Client: Which surface of the target, a DUF4279 domain-containing protein, does this 90-residue minibinder cover?

Target sequence: MAEQSSSAGEYRFFLDLFIVHPTLLPDEITKILGMEPDVTHCVGAPRTTPKGTPLSGTYANTRWRRSTEHVVEDPGFASELSRLIDALGPHKAFFSEIKANGGTASIIIQFMDGFLADELSSVMLARLVELDLSLGIECYAGLPQSRTAPPR

Starting binder: MEEKKSAYIVMNKEGNIVKVKAYEYVGGKKTLIYEAYKPAPNPDRLEEILEEMVDFLVDMGFKEKHVHSIENPKSEEEIDKLIEEIEKKQ

A model of the two together, with the target as the first chain:
Amino acid sequence: MAEQSSSAGEYRFFLDLFIVHPTLLPDEITKILGMEPDVTHCVGAPRTTPKGTPLSGTYANTRWRRSTEHVVEDPGFASELSRLIDALGPHKAFFSEIKANGGTASIIIQFMDGFLADELSSVMLARLVELDLSLGIECYAGLPQSRTAPPR
Amino acid sequence: MEEKKSAYIVMNKEGNIVKVKAYEYVGGKKTLIYEAYKPAPNPDRLEEILEEMVDFLVDMGFKEKHVHSIENPKSEEEIDKLIEEIEKKQ
Repeated sequence: MAEQSSSAGEYRFFLDLFIVHPTLLPDEITKILGMEPDVTHCVGAPRTTPKGTPLSGTYANTRWRRSTEHVVEDPGFASELSRLIDALGPHKAFFSEIKANGGTASIIIQFMDGFLADELSSVMLARLVELDLSLGIECYAGLPQSRTAPPR
Repeated sequence: MEEKKSAYIVMNKEGNIVKVKAYEYVGGKKTLIYEAYKPAPNPDRLEEILEEMVDFLVDMGFKEKHVHSIENPKSEEEIDKLIEEIEKKQ
């Protein structure tokens, strides 16, 4: 009789919404989206690390990032991504305004476990294009390297 | 006598991707301790990645004043030369 201590039946990934805007304040972005960020920096403010260590210089743009952790039993991610895209759908005009002002908006998915698999359907991809959102991908799972642990 | 250790964050941007490495430097020996590829389509994301790496290395036990960054070096030889220059000044 073997005692199991593994969490091998759980798959972890993060979905980040990352917005860069040259003039809007973080609270204005929060109000427009109706979503609370995890990390913000205001244009013109002194640069710091997330934990507050001072760095040289000031922010050239406002940064606004919301990160959600997803722990799933089935090795898929598309339903959670679709749910995020659905929530962003009402804000198409805002994403157009961001681009028009020289800002950027992107979704970044971070895979923390190596046995995730799914499909990005043509419908889902069309919705990202409609919203003018890029999708960045980071994969930290399945690598046999102890030196590649992602900073979060 | 306390053994000094430094960390060197090396970022090489190629298009919309950045390769991020971190080296530990202890007793004249350089050791790779972190390596990842990340999307970095704009300077703001590059700065965010660097900010996160500084916190990461401080959490690993490096003093903030001994954490350095090297941007877009052309070779391992250039990395080694820059490290030697920085270490000399300390």

Consultant: It covers strands bearing both nonpolar and charged side chains, a neighbouring loop and part of the C-terminal tail, mainly using its first helix and third strand. All structures and binding effects here are computed, and only experiments could confirm them.

Client: How does round 1 fare, with I33F, D44Y, E51I and F56M?

Consultant: It gives a predicted loss. On the binder's helix, D44 gives up a salt bridge to target R63, and E51 its bridges to target R47 and R63. Their replacements offer only packing. M56 lacks the phenylalanine's contact with target P151, and the binder shifts. Lost charge pairing is a plausible cause, though no mutation is isolated.

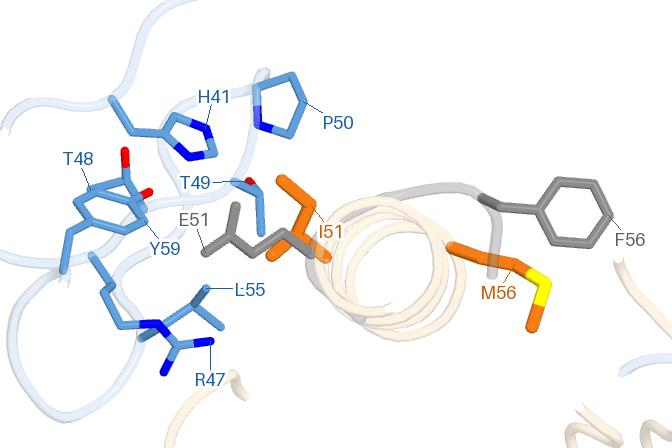
E51I and F56M near target R47, P50 and L55, with old side chains gray, new ones orange and target residues blue. Dashes in these pictures mark polar contacts in a single prediction; the text counts only contacts that most of the models share.

Client: Round 2 makes R45W, E48D, E51L and E52Y, all in the first helix. What happens?

Consultant: A large loss is predicted. Originally, binder R45 lies against target F18 and I108 and pairs with E138, while the glutamates pair with target R47, R63 and R65. The variant cannot be placed reliably, perhaps because so much charge complementarity changes at once.

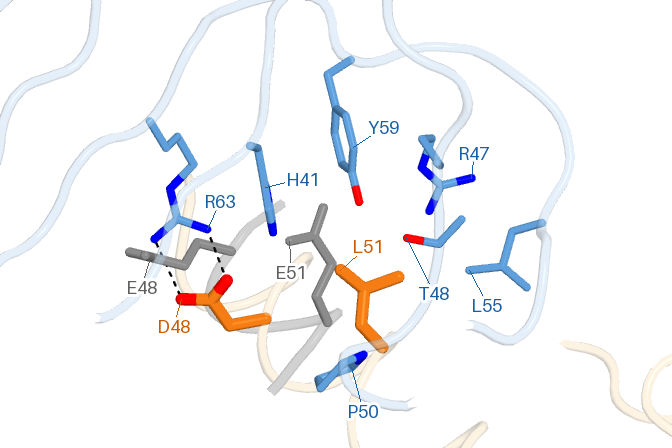
E51L and E48D beside target H41, R47 and R63.

Client: And K38Y, D44N, E48L and E51N in round 3?

Consultant: They are predicted to impair binding severely. Each neutralizes a salt-bridging residue: binder K38 pairs with target E138, and the acids with the target's arginines. Asparagine can hydrogen-bond but cannot replace a charge. No dependable binding mode emerges, so the new contacts are unknown.

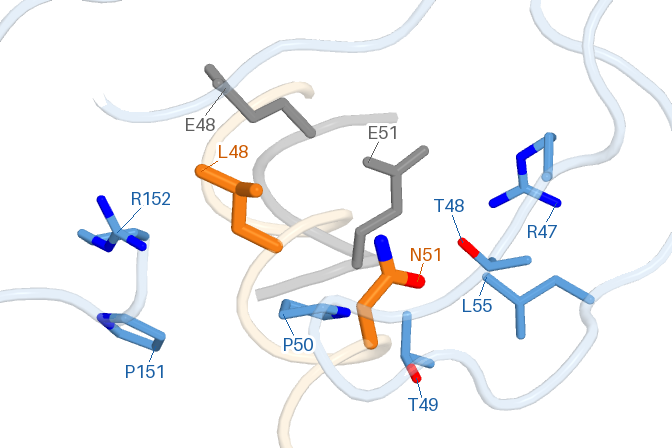
E51N and E48L with target R47, T49 and L55.

Client: What comes of round 4, L32F, D59S and E64L?

Consultant: Another large predicted loss. Binder S59 drops the aspartate's salt bridge to target K51, loop residue 64 leaves target T53, and strand residue 32 stays peripheral. The binder moves, and its third strand forms backbone hydrogen bonds with target C139 and A141, which apparently do not compensate.

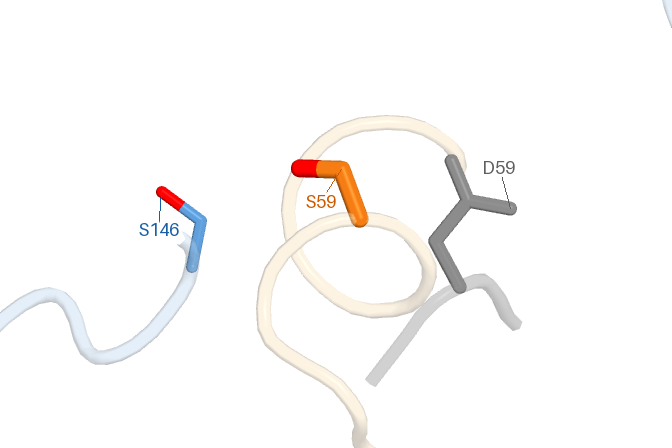
D59S and target S146, with the old binder overlaid on the new pose.

Client: What about D55Q, D59W and E64N in round 5?

Consultant: Predicted binding falls sharply. In the incumbent, the best design so far, D55 hydrogen-bonds to target T49 and the K51 backbone, D59 pairs with target K51, and E64 touches target T53. The variant's placement is uncertain, suggesting that this grip on the target loop matters collectively.

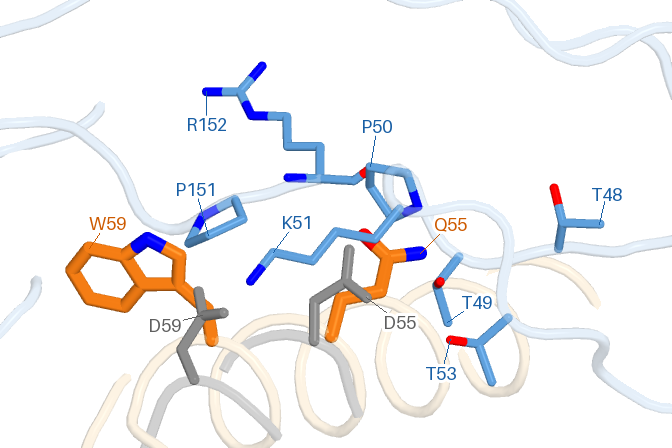
D55Q and D59W by target T49, K51 and T53.

Client: Round 6 combines L32F, R45M, E51R and D59L. With what effect?

Consultant: The result is a large predicted loss. Binder L32 only grazes the target, but the other mutations remove charged partners of target E138, R47, R63 and K51. Arginine at binder position 51 could also repel the target's arginines, though there is no trustworthy pose to check.

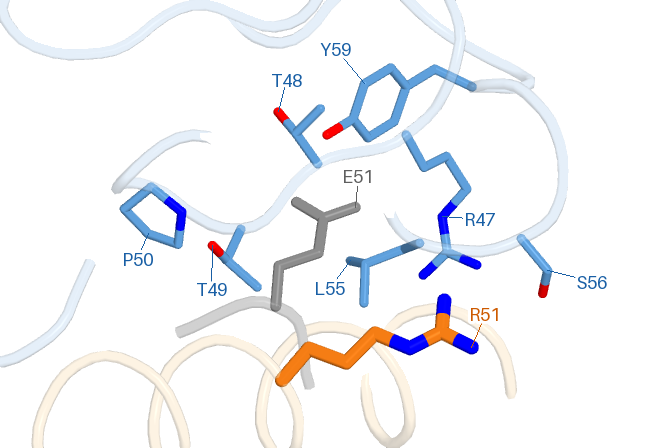
E51R near target R47, L55 and Y59.

Client: What does E52Y do alone in round 7?

Consultant: Predicted binding is essentially unchanged. This helix position trades a salt bridge with target R65 for ring packing against target P50, while binder K38 loses its bridge to target E138. The exchanges seem to balance, and the starting design remains the incumbent.

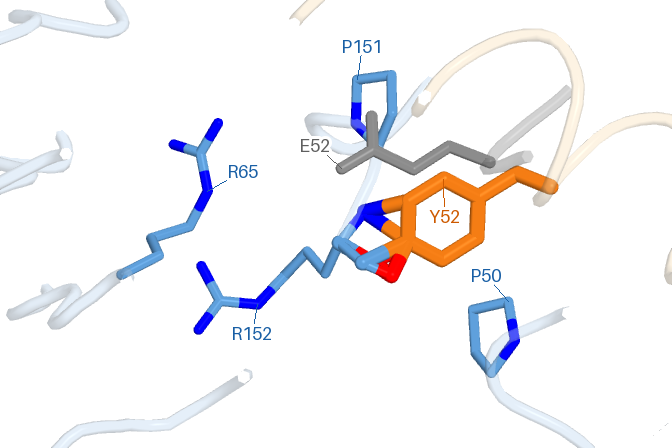
E52Y with target P50 and R65.

Client: And round 8, with Y34Q, E52K and E64D?

Consultant: Neither a gain nor a loss is predicted. Binder Q34 loses the tyrosine's packing against target T148 and P151, K52 loses the bridge to target R65, and D64 still touches target T53. In the shifted pose, binder R45 pairs with target D16, possibly offsetting those losses. Nothing is kept.

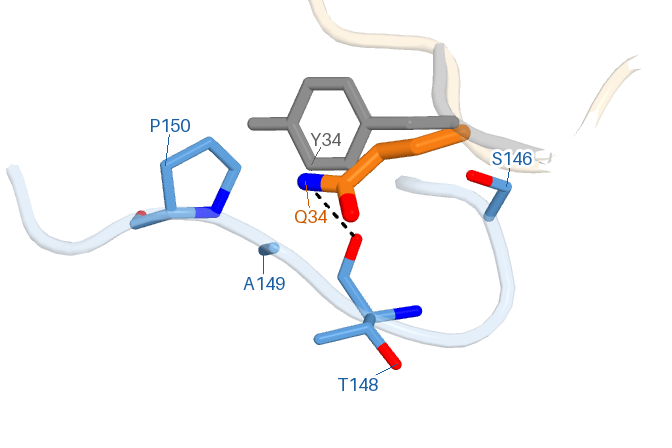
Y34Q near target T148 and P150, with the old binder overlaid on the new pose.

Client: How does N42M fare in round 9?

Consultant: It is predicted to improve binding, and becomes the incumbent. In the loop before the binder's first helix, a hydrogen bond to target T104 gives way to packing against target I108. Flexible, nonpolar methionine plausibly suits this hydrophobic patch. The binder also shifts, bringing its D44 against target F18.

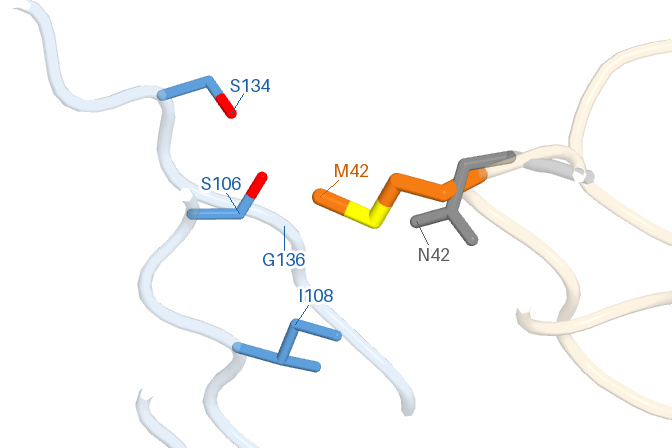
N42M by target S106 and I108, with the old binder overlaid on the new pose.

Client: Round 10 puts E52Y on that design. What follows?

Consultant: The prediction stays level, so the mutation is dropped. Binder E52 now only brushes target P50. Tyrosine rests more fully against that proline, but this alone seems to add little.

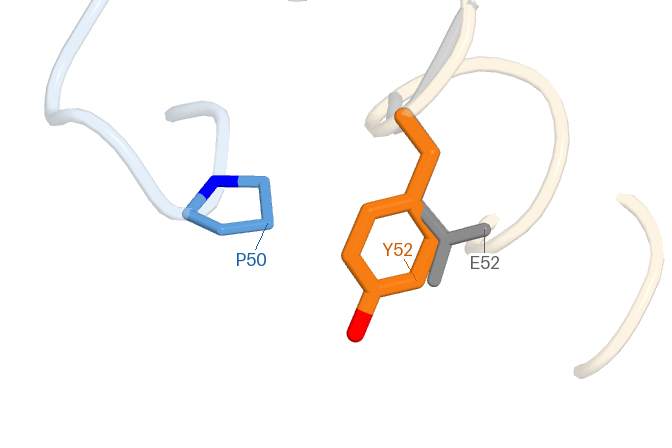
E52Y beside target P50.

Client: What about D44H, E48Q and V54Y in round 11?

Consultant: They bring a predicted loss. Binder H44 and Q48 still touch target F18, but position 44 loses target V20 and R63, and position 48 its bridges to target R63 and R65. Binder Y54 keeps target L55 but loses T49. Removing acids beside arginines may contribute.

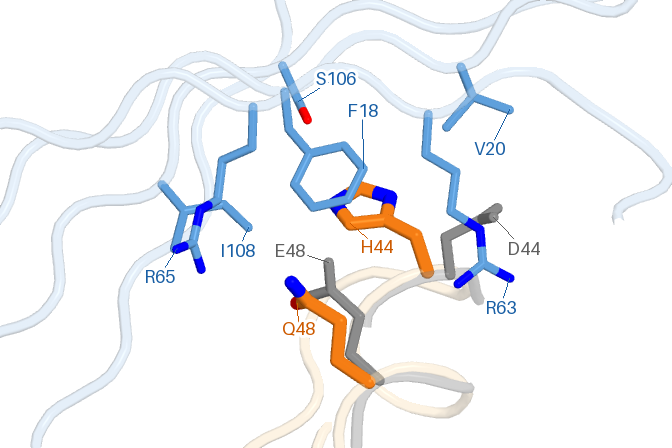
D44H and E48Q among target F18, R63 and R65.

Client: Round 12 brings D44E, L46Q, E52Y and I70V. How does it compare?

Consultant: It yields a predicted gain, and all four carry forward. The longer E44 keeps its charge and packing and adds a backbone hydrogen bond with target R63. Binder Y52 meets target P50 and now also hydrogen-bonds to R65. Positions 46 and 70 make no lasting target contact. The new hydrogen bonds may help, but credit cannot be divided.

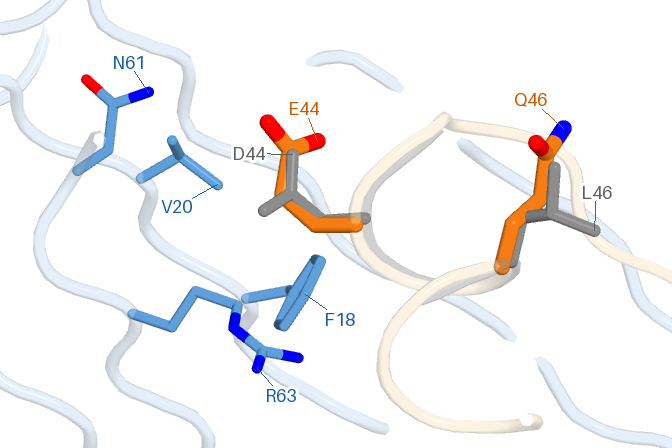
D44E and L46Q with target F18, V20 and R63.

Client: And E48L alone, in round 13?

Consultant: It is predicted to impair binding. Leucine keeps contact with target F18 and reaches H41, but forfeits the salt bridges to target R63 and R65. Binder E51 also loses its bridge to R63. Here the added packing apparently falls short of replacing charge pairing.

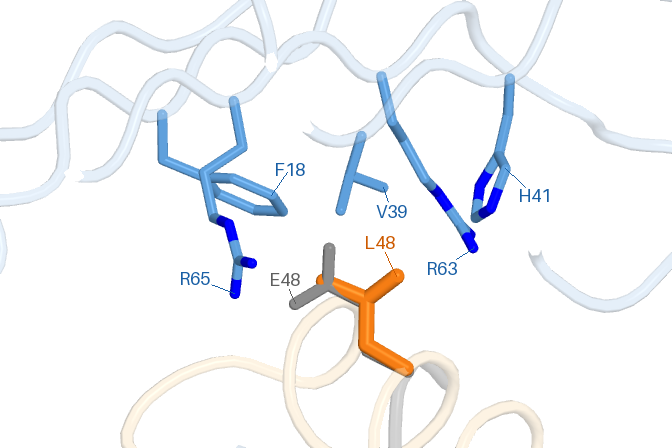
E48L amid target F18, H41, R63 and R65.

Client: Round 14 combines P41K, E48L and L82I. What is the outcome?

Consultant: A gain is predicted, making this the incumbent. Binder L48 touches target H41, loop residue 41 leaves target E138, and residue 82, in the second helix, stays off the interface. Elsewhere, binder Y37, E44 and R45 gain contacts with target L143, N61 and D16, respectively. Since E48L alone is unfavorable, P41K, L82I or both presumably make the difference, though their own contacts do not explain how.

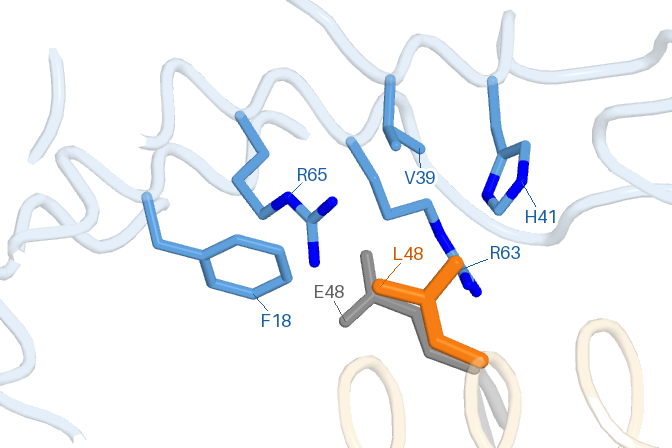
E48L with target F18, V39 and H41.

Client: What do K38V, L48E, D55F and V58T do in round 15?

Consultant: They cause a large predicted loss. Binder E48 regains its bridge to target R65, but F55, lying against target P50 and K51, cannot make the aspartate's hydrogen bonds to that loop. Binder residue 38 moves from target Y140 to E138, residue 58 loses a faint touch on target T53, and the pose changes. Losing D55 is a plausible but unisolated cause.

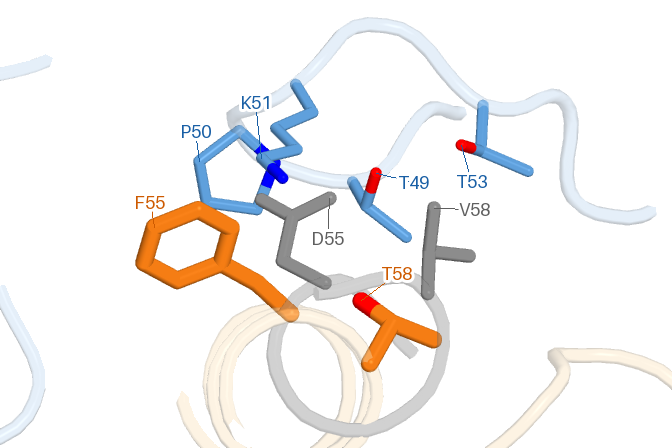
D55F and V58T along target T49, P50, K51 and T53.

Client: And E35V, V54H and E64S in round 16?

Consultant: Binding is predicted to suffer greatly. Binder strand residue 35 loses its backbone hydrogen bond to target S146, presumably through displacement, since valine has the same backbone groups. Binder H54 loses contact with target T53, and the short S64 no longer hydrogen-bonds to it. Both the target's tail and its loop seem less well held.

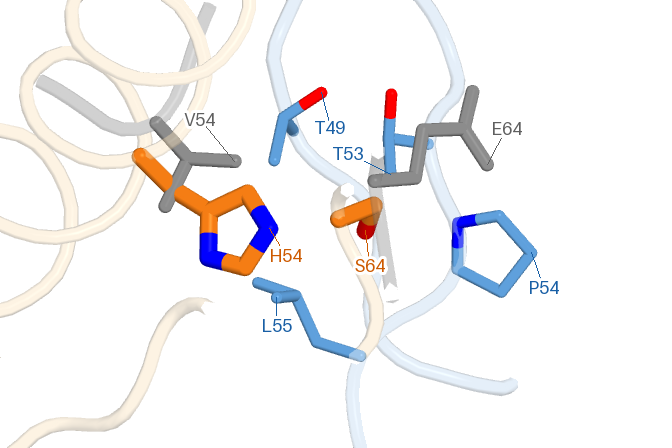
V54H and E64S near target T49, T53 and L55.

Client: How does round 17 fare, with I33R, E47K and E64W?

Consultant: The predicted loss is large. Binder I33 is marginal, but E47 pairs with target R47 and R63, which lysine would be expected to repel. Bulky tryptophan replaces the glutamate that hydrogen-bonds to target T53. With no reliable arrangement for the variant, these explanations remain tentative.

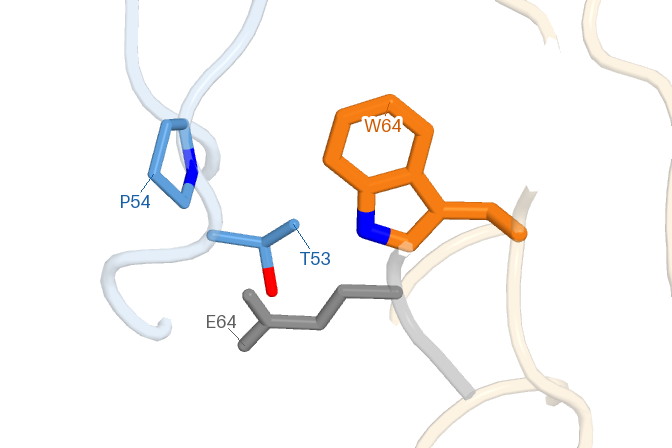
E64W by target T53 and P54, with the variant overlaid on the earlier design's pose.

Client: Which design is best overall?

Consultant: The round 14 design, a large predicted gain over the start, with a confidently modelled interface. It carries P41K, N42M, D44E, L46Q, E48L, E52Y, I70V and L82I.

Its sequence: MEEKKSAYIVMNKEGNIVKVKAYEYVGGKKTLIYEAYKPAKMPERQELILEYMVDFLVDMGFKEKHVHSVENPKSEEEIDKIIEEIEKKQ

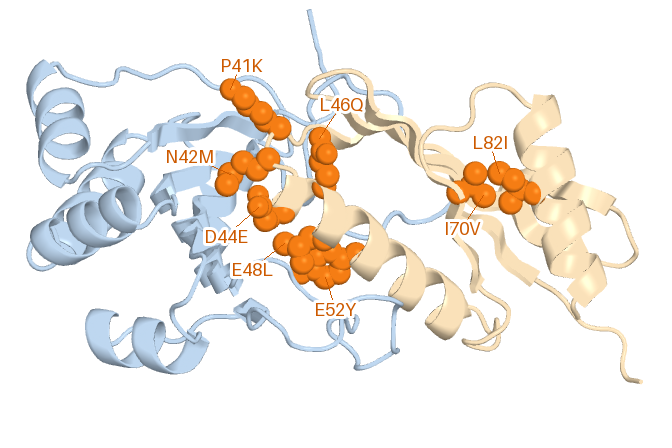
The final complex, with the target pale blue, the binder pale orange and side chains that differ from the start as orange spheres.

Client: So what does this target want from a binder?

Consultant: The predictions favor an acidic helix with nonpolar support. Binder E44, E47 and E51 face the target's R47 and R63 region, while binder D55, D59 and E64 hold the target loop at T49, K51 and T53, assisted by the binder's compact V54. Binder R45 supplies a positive charge for target D16 and E138.

They also favor methionine at binder position 42, near target F18 and I108, the only mutation with a predicted gain on its own. The binder's third strand follows the target's tail, with E35 and Y37 making backbone hydrogen bonds. Leucine at 48 and tyrosine at 52 depend on context, appearing in gains only alongside other mutations.

The predictions disfavor neutralizing or reversing several interface charges together, and replacing the acids at the target loop with bulky or nonpolar side chains. That evidence comes from combined mutations, so it applies more firmly to groups of positions than to any single one.